Minibinder design against a Desulfobacterales response regulator receiver protein

A helical tyrosine marks the site on this target, a response regulator receiver protein from Desulfobacterales. Leucines and isoleucines beside it form a hydrophobic patch, bordered by acidic residues and lysines. Every structure and binding outcome here is computed, and nothing has been measured.

Target sequence: MQTIIVADDDTNLRTMLRQILEIENYHVIEADNGQKVIDYVNEHPVDLVITDLIMPKKEGIETINELSKLFPDLPIFAMSGACMTDSKLYLEIAKKLGVVQTFLKPFDINEMLNAVKSVL

Starting binder sequence: SGAERRERRQIKALKEKIKPVIKEAERAVERAKKLAEKYKGEGELGEKMALKLHHLLHIRNRYRILVKVDLNLEDLEEMYVKISEYFIEVVNN

Folding the sequences together gives this model.
Amino acid sequence: MQTIIVADDDTNLRTMLRQILEIENYHVIEADNGQKVIDYVNEHPVDLVITDLIMPKKEGIETINELSKLFPDLPIFAMSGACMTDSKLYLEIAKKLGVVQTFLKPFDINEMLNAVKSVL
Amino acid sequence: SGAERRERRQIKALKEKIKPVIKEAERAVERAKKLAEKYKGEGELGEKMALKLHHLLHIRNRYRILVKVDLNLEDLEEMYVKISEYFIEVVNN
């Protein structure tokens, strides 16, 4: 069973993503900040990280930078909450740091599921 | 390798060049904060000043991120140019 971390401080979206991914037979670990993601990946095998770019304590961009250096083969998806010029620049930086795919909120859940299946 | 060592030096030099630009963005944020407070509740002008402050805060944070992350030289230069074009646009508007 493949393990996916979903990192987002939005409890409703995070819970919805967990439930949908569990229906697809993935094991889901939830995190509400980037430090929890780093701590878990250092201690446990993980097959995919889905992270929001803006989170308390450790931001998603910093988390992506660390994961890409420590675990270069770990696929990472990035989410961002605003469809504005400054959100696009964040997603561009995330892509340059090695994120496999990006999603602007609100996004189509089927698009997310298809992307998950394509990397796992 | 010698090429990789040269690139790392160029990245370091560019990050040192970006650090004073962060200071410029911080000063722009401070000026925008004063204007947003001065015109708070002043209708369209107050809303324009608040929006300008919002954009400048994000610009400052984008420059800070460029210094913190490990981009290669080509990507760092590209993002620096894009953020700087946005900065100029916001300041002039």
């Amino acid at each position: 069973m493949q393990t996916i971390i979903v990192a987002d401080d939005d409890t409703n979206l995070r819970t919805m993503l967990r439930q949908i991914l569990e229906i697809e037979n993935y094991h889901v670990i939830e995190a509400d900040n980037g430090q929890k993601v780093i701590d878990y990946v250092n201690e446990h095998p993980v097959d995919l990280v889905i992270t929001d770019l803006i989170m308390p304590k450790k931001e998603g961009i910093e988390t992506i930078n660390e994961l890409s250096k420590l675990f270069p083969d770990l696929p990472i998806f990035a989410m961002s909450g605003a469809c504005m010029t400054d959100s696009k620049l964040y997603l561009e930086i995330a892509k340059k740091l090695g994120v496999v795919q990006t999603f602007l909120k609100p996004f189509d859940i089927n698009e997310m599921l298809n992307a998950v299946k394509s990397v796992l | 390798s010698g090429a990789e060592r040269r690139e790392r030096r160029q990245i370091k030099a560019l990050k040192e060049k970006i650090k004073p630009v962060i200071k410029e963005a911080e000063r722009a944020v401070e000026r925008a904060k004063k204007l947003a407070e001065k015109y708070k509740g002043e209708g369209e002008l107050g809303e324009k000043m608040a929006l300008k402050l919002h954009h400048l805060l994000h610009i400052r944070n984008r420059y800070r991120i460029l210094v913190k992350v490990d981009l290669n030289l080509e990507d760092l230069e590209e993002m620096y140019v894009k953020i700087s074009e946005y900065f100029i646009e916001v300041v002039n508007n």

The 93-residue binder meets the target's Tyr90 and its neighbours with helix 2, helix 3 and the loop between them. Edits always refer to the binder. Each step is made on, and compared with, the incumbent, the best design so far.

Step 1. Note on N61R with M79D: predicted binding goes down. Binder Asn61 has no steady target contact, while Met79 in helix 3 lies against target Leu89, Glu92, Ile93 and Lys96. The variant has no reliable docked position. Aspartate probably suits that largely hydrophobic surface poorly, though the edits are not separated. The starting design stays.

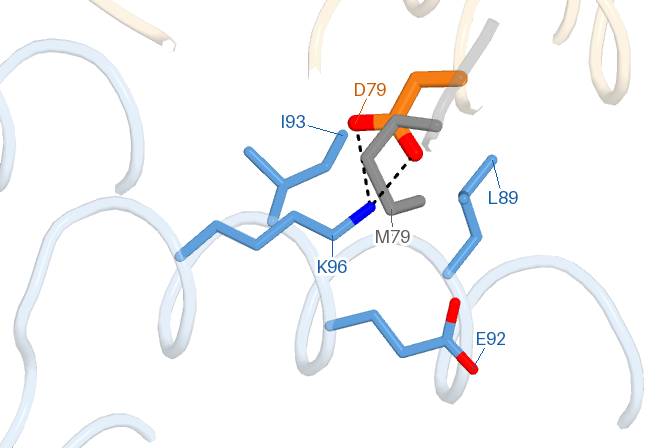
M79D beside target Leu89, Glu92, Ile93 and Lys96, with the old side chain gray, the new one orange and target residues blue. Here and below, any dashes link polar atoms that lie close in one sampled model; only those that persist from model to model count as bonds in the text.

Step 2. The predicted call on D70E with K82R is reduced binding. Binder Asp70, in the loop, hydrogen-bonds to target Asn65 and forms a salt bridge with Lys69. Binder Lys82, in helix 3, touches target Leu89 and pairs with Glu92. Both edits preserve charge, yet the fit becomes uncertain, so side-chain length or shape may matter. Neither is kept.

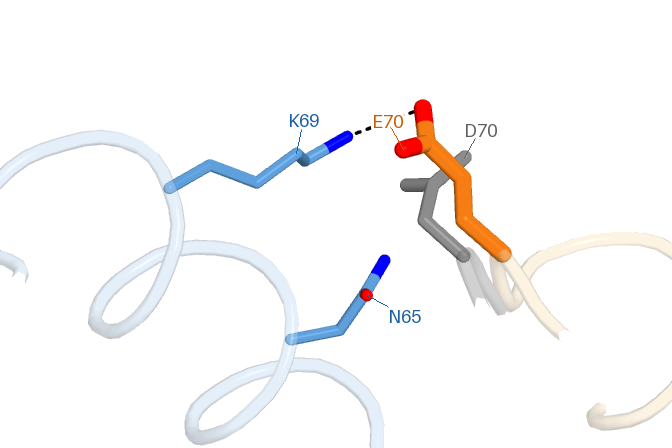
D70E with target Asn65 and Lys69.

Step 3. Variant M79Y is annotated as affinity-lowering in the prediction and is dropped. The model no longer places the binder with confidence. A flexible, nonpolar methionine can probably follow the surface around target Leu89 and Ile93 better than either this rigid ring or the earlier aspartate.

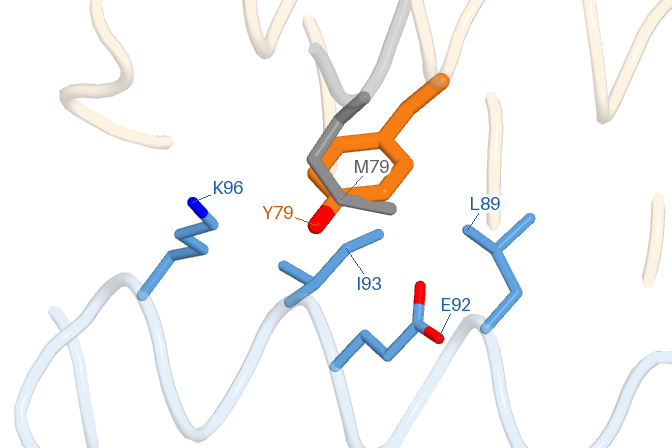
M79Y with target Leu89, Glu92, Ile93 and Lys96.

Step 4. Status of V29I with H54S: predicted affinity improves over the incumbent. Binder position 29, in helix 1, has no steady target contact before or after. In helix 2, His54 grazes target Met84 and Asp86, and serine grazes only Met84. These contacts do not explain the gain. Both edits are carried forward.

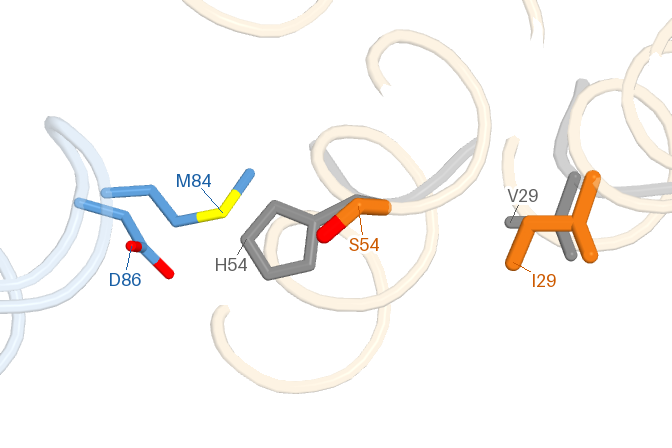
H54S and V29I, with target Met84 and Asp86.

Step 5. The L66A and L71A variant is predicted to lose much of its affinity. Binder Leu66, in helix 2, rests on target Ile93, and loop residue Leu71 covers target Lys96 and Leu97. With alanines, no dependable complex emerges, plausibly because too little hydrophobic surface remains. The incumbent stands.

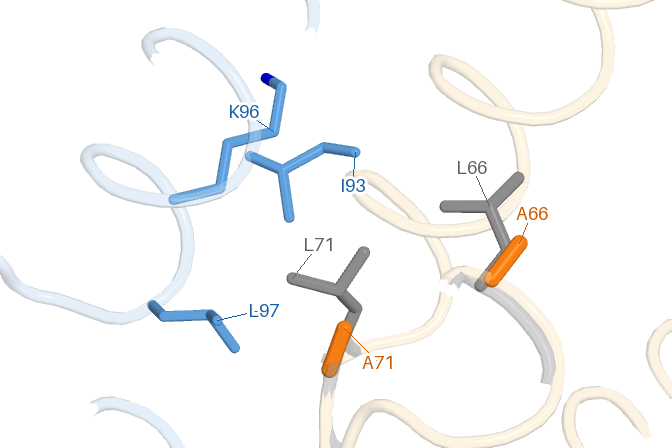
L71A and L66A laid onto the earlier design's pose, with target Ile93, Lys96 and Leu97.

Step 6. Note on S54N with Y86H: modelled binding goes down. Binder Asn54 gives up the serine's faint contact with target Met84. In helix 3, Tyr86 hydrogen-bonds to target Thr85 and leans on Asp86, whereas histidine holds no steady contact. That looks like the larger loss, but this pair alone cannot show it. Both are discarded.

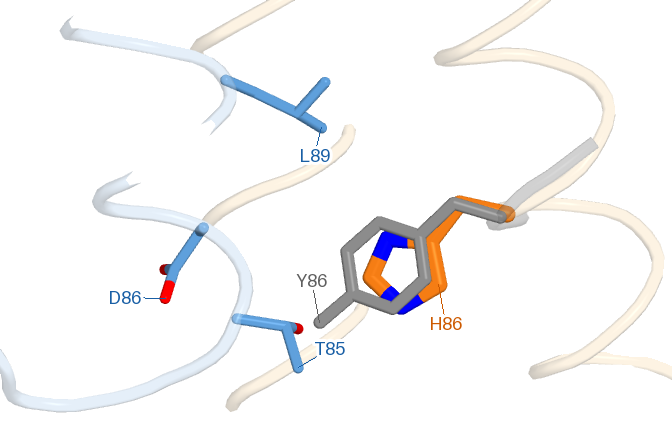
Y86H with target Thr85, Asp86 and Leu89.

Step 7. The predicted call on I65L with E78R is sharply reduced binding. Binder Ile65, in helix 2, nestles among target Ile61, Tyr90 and Ile93. Binder Glu78, in helix 3, pairs with target Lys96 while lying near the like-charged Glu92. The variant docks unreliably and is dropped. Altered branching could spoil the hydrophobic fit, and arginine could repel Lys96.

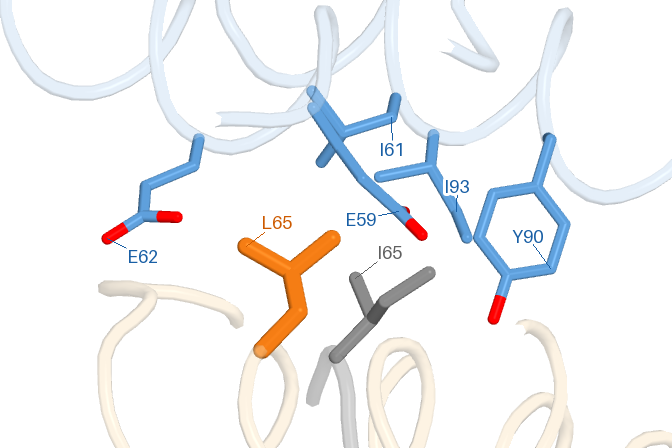
I65L with target Glu59, Ile61, Glu62, Tyr90 and Ile93.

Step 8. Variant H55E with D70P is annotated as strongly affinity-lowering in the model. Binder His55, in helix 2, lies on target Met84, and Asp70 bonds to target Asn65 and Lys69. No convincing arrangement survives. Proline lacks both the charge and the backbone NH of aspartate, while Glu55 may bring an acid near target Asp86. Neither edit is kept.

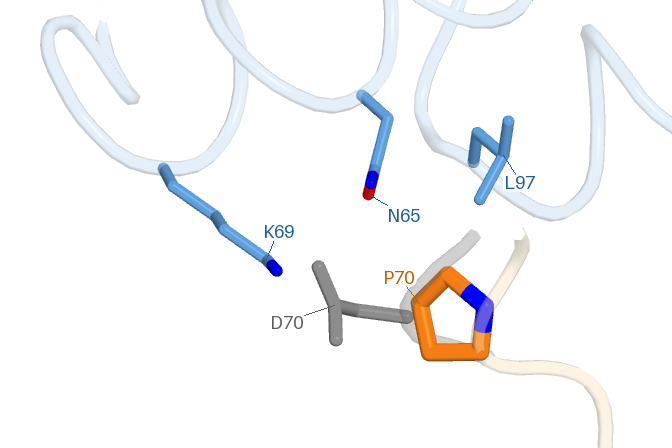
D70P with target Asn65, Lys69 and Leu97.

Step 9. Status of Y86H alone: predicted affinity falls below the incumbent's. The hydrogen bond to target Thr85 disappears, the histidine only brushes target Asp86, and binder Leu66 comes away from target Ile93. The shorter ring seems to reach poorly in this background, which could account for step 6 as well. Tyrosine stays.

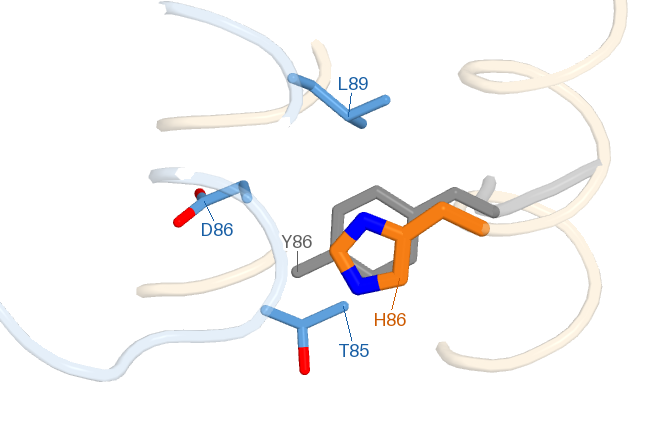
Y86H with target Thr85, Asp86 and Leu89.

Step 10. The E78W variant suffers a large predicted loss of affinity and is discarded. The binder's salt bridge from this position to target Lys96 is no longer possible, and its placement becomes doubtful. A bulky indole may also fit badly beside target Glu92 and Lys96. This edit cannot distinguish lost charge from added bulk.

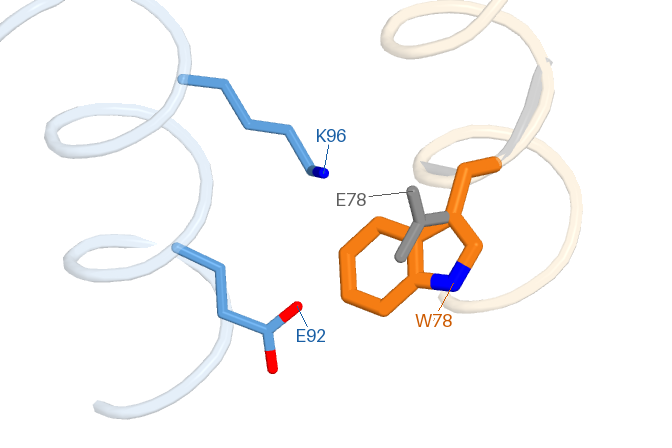
E78W laid onto the earlier design's pose, with target Glu92 and Lys96.

Step 11. Note on H58T with L66R: computed binding goes far down. In the incumbent, helix 2 sets His58 against target Met84 and Leu66 against target Ile93. The variant finds no settled position and is dropped. Threonine offers less reach, and arginine puts a charge where a hydrophobic contact was, so either could be responsible.

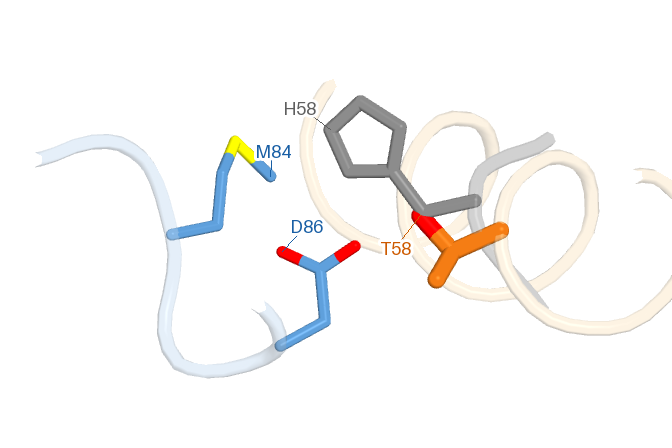
H58T laid onto the earlier design's pose, with target Met84 and Asp86.

Step 12. The predicted call on D70K with K82D is greatly reduced binding. Both salt-bridging residues reverse charge, so binder Lys70 would face target Lys69 and binder Asp82 would face target Glu92. Repulsion is a likely reason that the model cannot settle on a complex. The incumbent is unchanged.

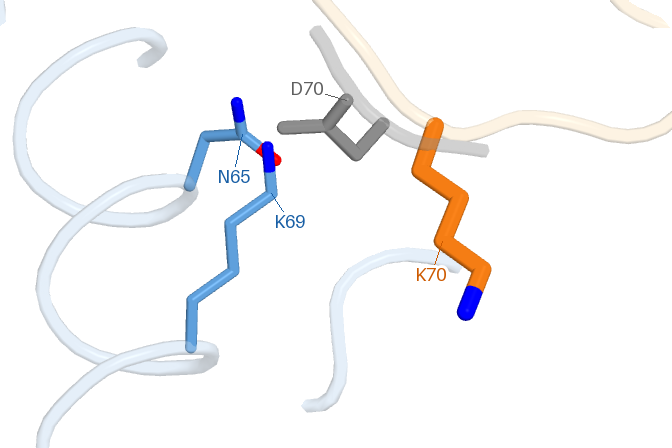
D70K with target Asn65 and Lys69.

Step 13. Variant I65M with D70P is annotated as strongly affinity-lowering, again by prediction. Methionine replaces the branched side chain that meets target Ile61, Tyr90 and Ile93, and proline removes the carboxylate serving target Asn65 and Lys69. Docking is uncertain and both are dropped. D70P also appears in step 8, so little can be concluded about methionine itself.

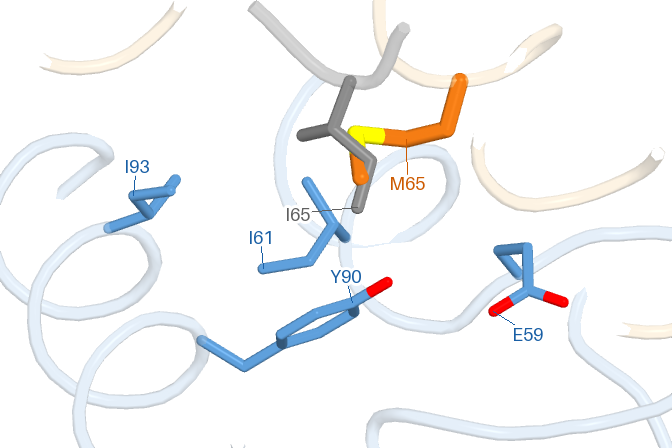
I65M with target Glu59, Ile61, Tyr90 and Ile93.

Step 14. Status of L71K with D75G: predicted affinity is far below the incumbent's. Binder Leu71 and helix 3 residue Asp75 both contact target Lys96, the aspartate through a salt bridge. The edits bring in a like charge and remove an opposite one, and glycine may loosen the helix. No trustworthy fit results, and neither is kept.

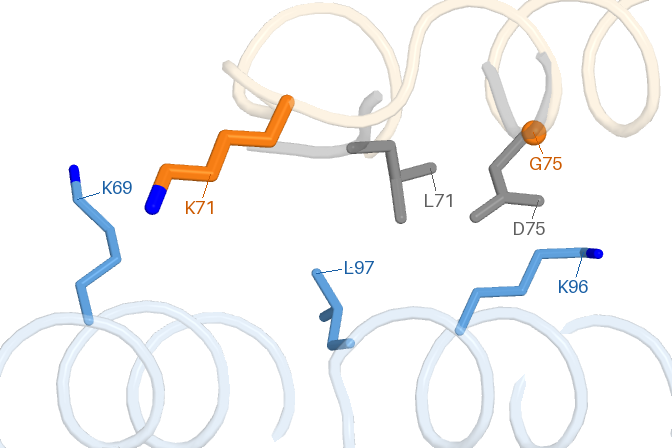
L71K and D75G laid onto the earlier design's pose, with target Lys69, Lys96 and Leu97.

Step 15. The R62H variant makes a large gain in predicted affinity. Binder Arg62, in helix 2, hydrogen-bonds to the backbone of target Asp86 and touches Tyr90. Histidine gives up that bond but sits against target Asp86, Leu89 and Tyr90. Binder His55 gains contact with target Cys83 and a hydrogen bond to Asp86, and binder His58 now hydrogen-bonds to Tyr90, although binder Lys82 leaves Leu89. The more compact side chain probably lets helix 2 seat better. This becomes the incumbent.

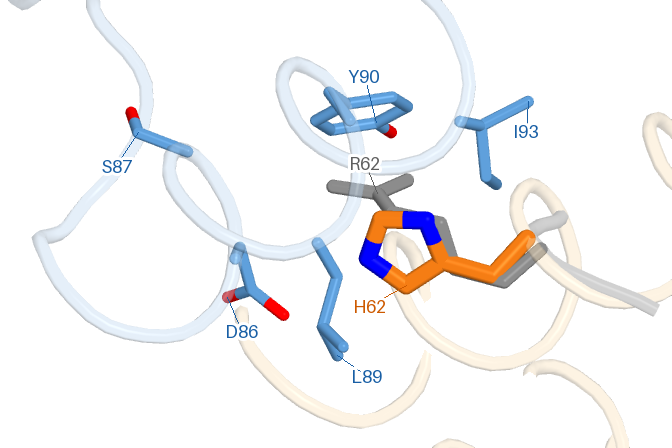
R62H with target Asp86, Ser87, Leu89, Tyr90 and Ile93.

Step 16. Note on H62L with Y86H: predicted binding goes up. Binder Leu62 stays on target Leu89 and Tyr90, a natural match for a nonpolar side chain, and lets go of Asp86. Binder His86 keeps the contacts that tyrosine by now makes with target Thr85 and Leu89, along with its hydrogen bond to Asp86. Binder Met79 gains packing against Leu89. Since Y86H costs predicted affinity in step 9, its effect may depend on position 62, or leucine may outweigh it. Both edits are carried forward.

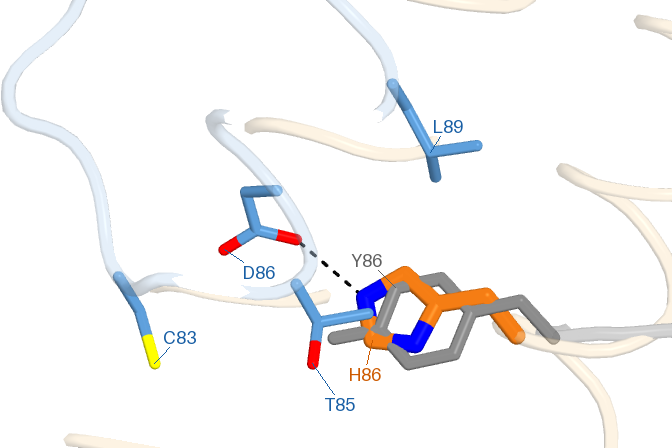
Y86H with target Cys83, Thr85, Asp86 and Leu89.

Step 17. The predicted call on E78M is little or no change in binding. Methionine only skims target Glu92 and Lys96, and binder Lys82 gains packing against Glu92. Losing the salt bridge may be offset by losing the repulsion from Glu92. This suggests that bulk matters more than lost charge for E78W, though the backgrounds differ. Glutamate stays.

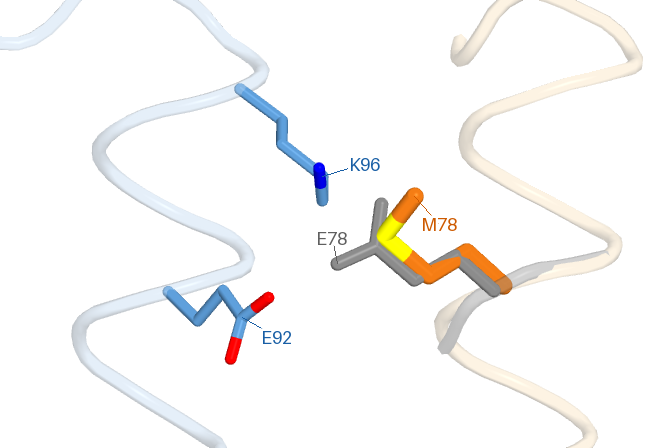
E78M with target Glu92 and Lys96.

Step 18. Variant L62Y with E78R is annotated as strongly affinity-lowering in the prediction. Tyrosine may be too large for the space that binder Leu62 fills against target Leu89 and Tyr90, while arginine may repel target Lys96. The binder's placement is unreliable, and E78R also features in step 7, so tyrosine cannot be singled out. Both are dropped.

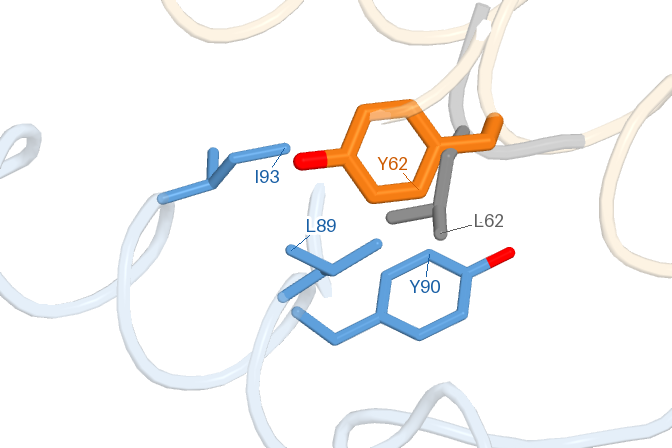
L62Y with target Leu89, Tyr90 and Ile93.

The best design overall comes from step 16 and differs from the start by V29I, H54S, R62L and Y86H. Its interface is confidently modelled, and its predicted binding is far better than the starting design's.

Final binder sequence: SGAERRERRQIKALKEKIKPVIKEAERAIERAKKLAEKYKGEGELGEKMALKLSHLLHIRNLYRILVKVDLNLEDLEEMYVKISEHFIEVVNN

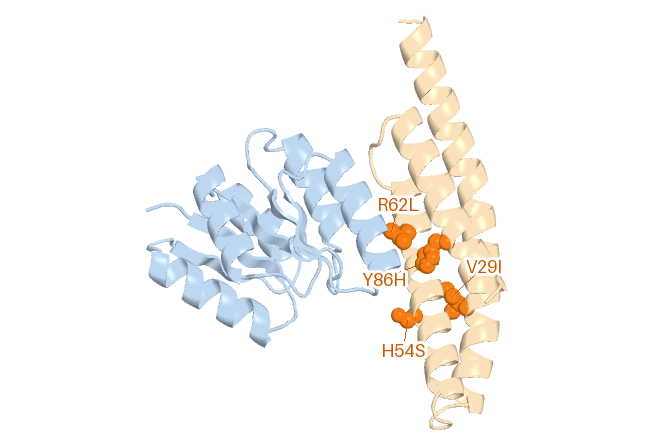
The whole final complex, with the target pale blue, the binder pale orange and side chains that differ from the start as orange spheres.

The predictions favor a close hydrophobic fit over target Ile61, Leu89, Tyr90, Ile93 and Leu97, supplied by binder Leu62, Ile65, Leu66, Val69, Leu71 and Met79. The clearest single gain comes from replacing arginine at binder position 62 with something more compact: histidine, or leucine alongside His86. Position 79 favors methionine over tyrosine.

Around this patch, the favored design uses polar partners. Binder His55 and His86 hydrogen-bond to target Asp86, and binder His58 and Asn61 to Tyr90. Binder Asp70 holds target Asn65 and Lys69, and Asp75 pairs with target Lys96, while binder Lys68 and Lys82 meet target Glu62 and Glu92. Binder position 78 accepts glutamate or methionine.

The predictions disfavor tryptophan at binder position 78, and His86 while Arg62 remains. They also disfavor variants that shrink or charge the hydrophobic residues, reverse salt-bridge charges or replace Asp70, although that evidence comes from paired edits.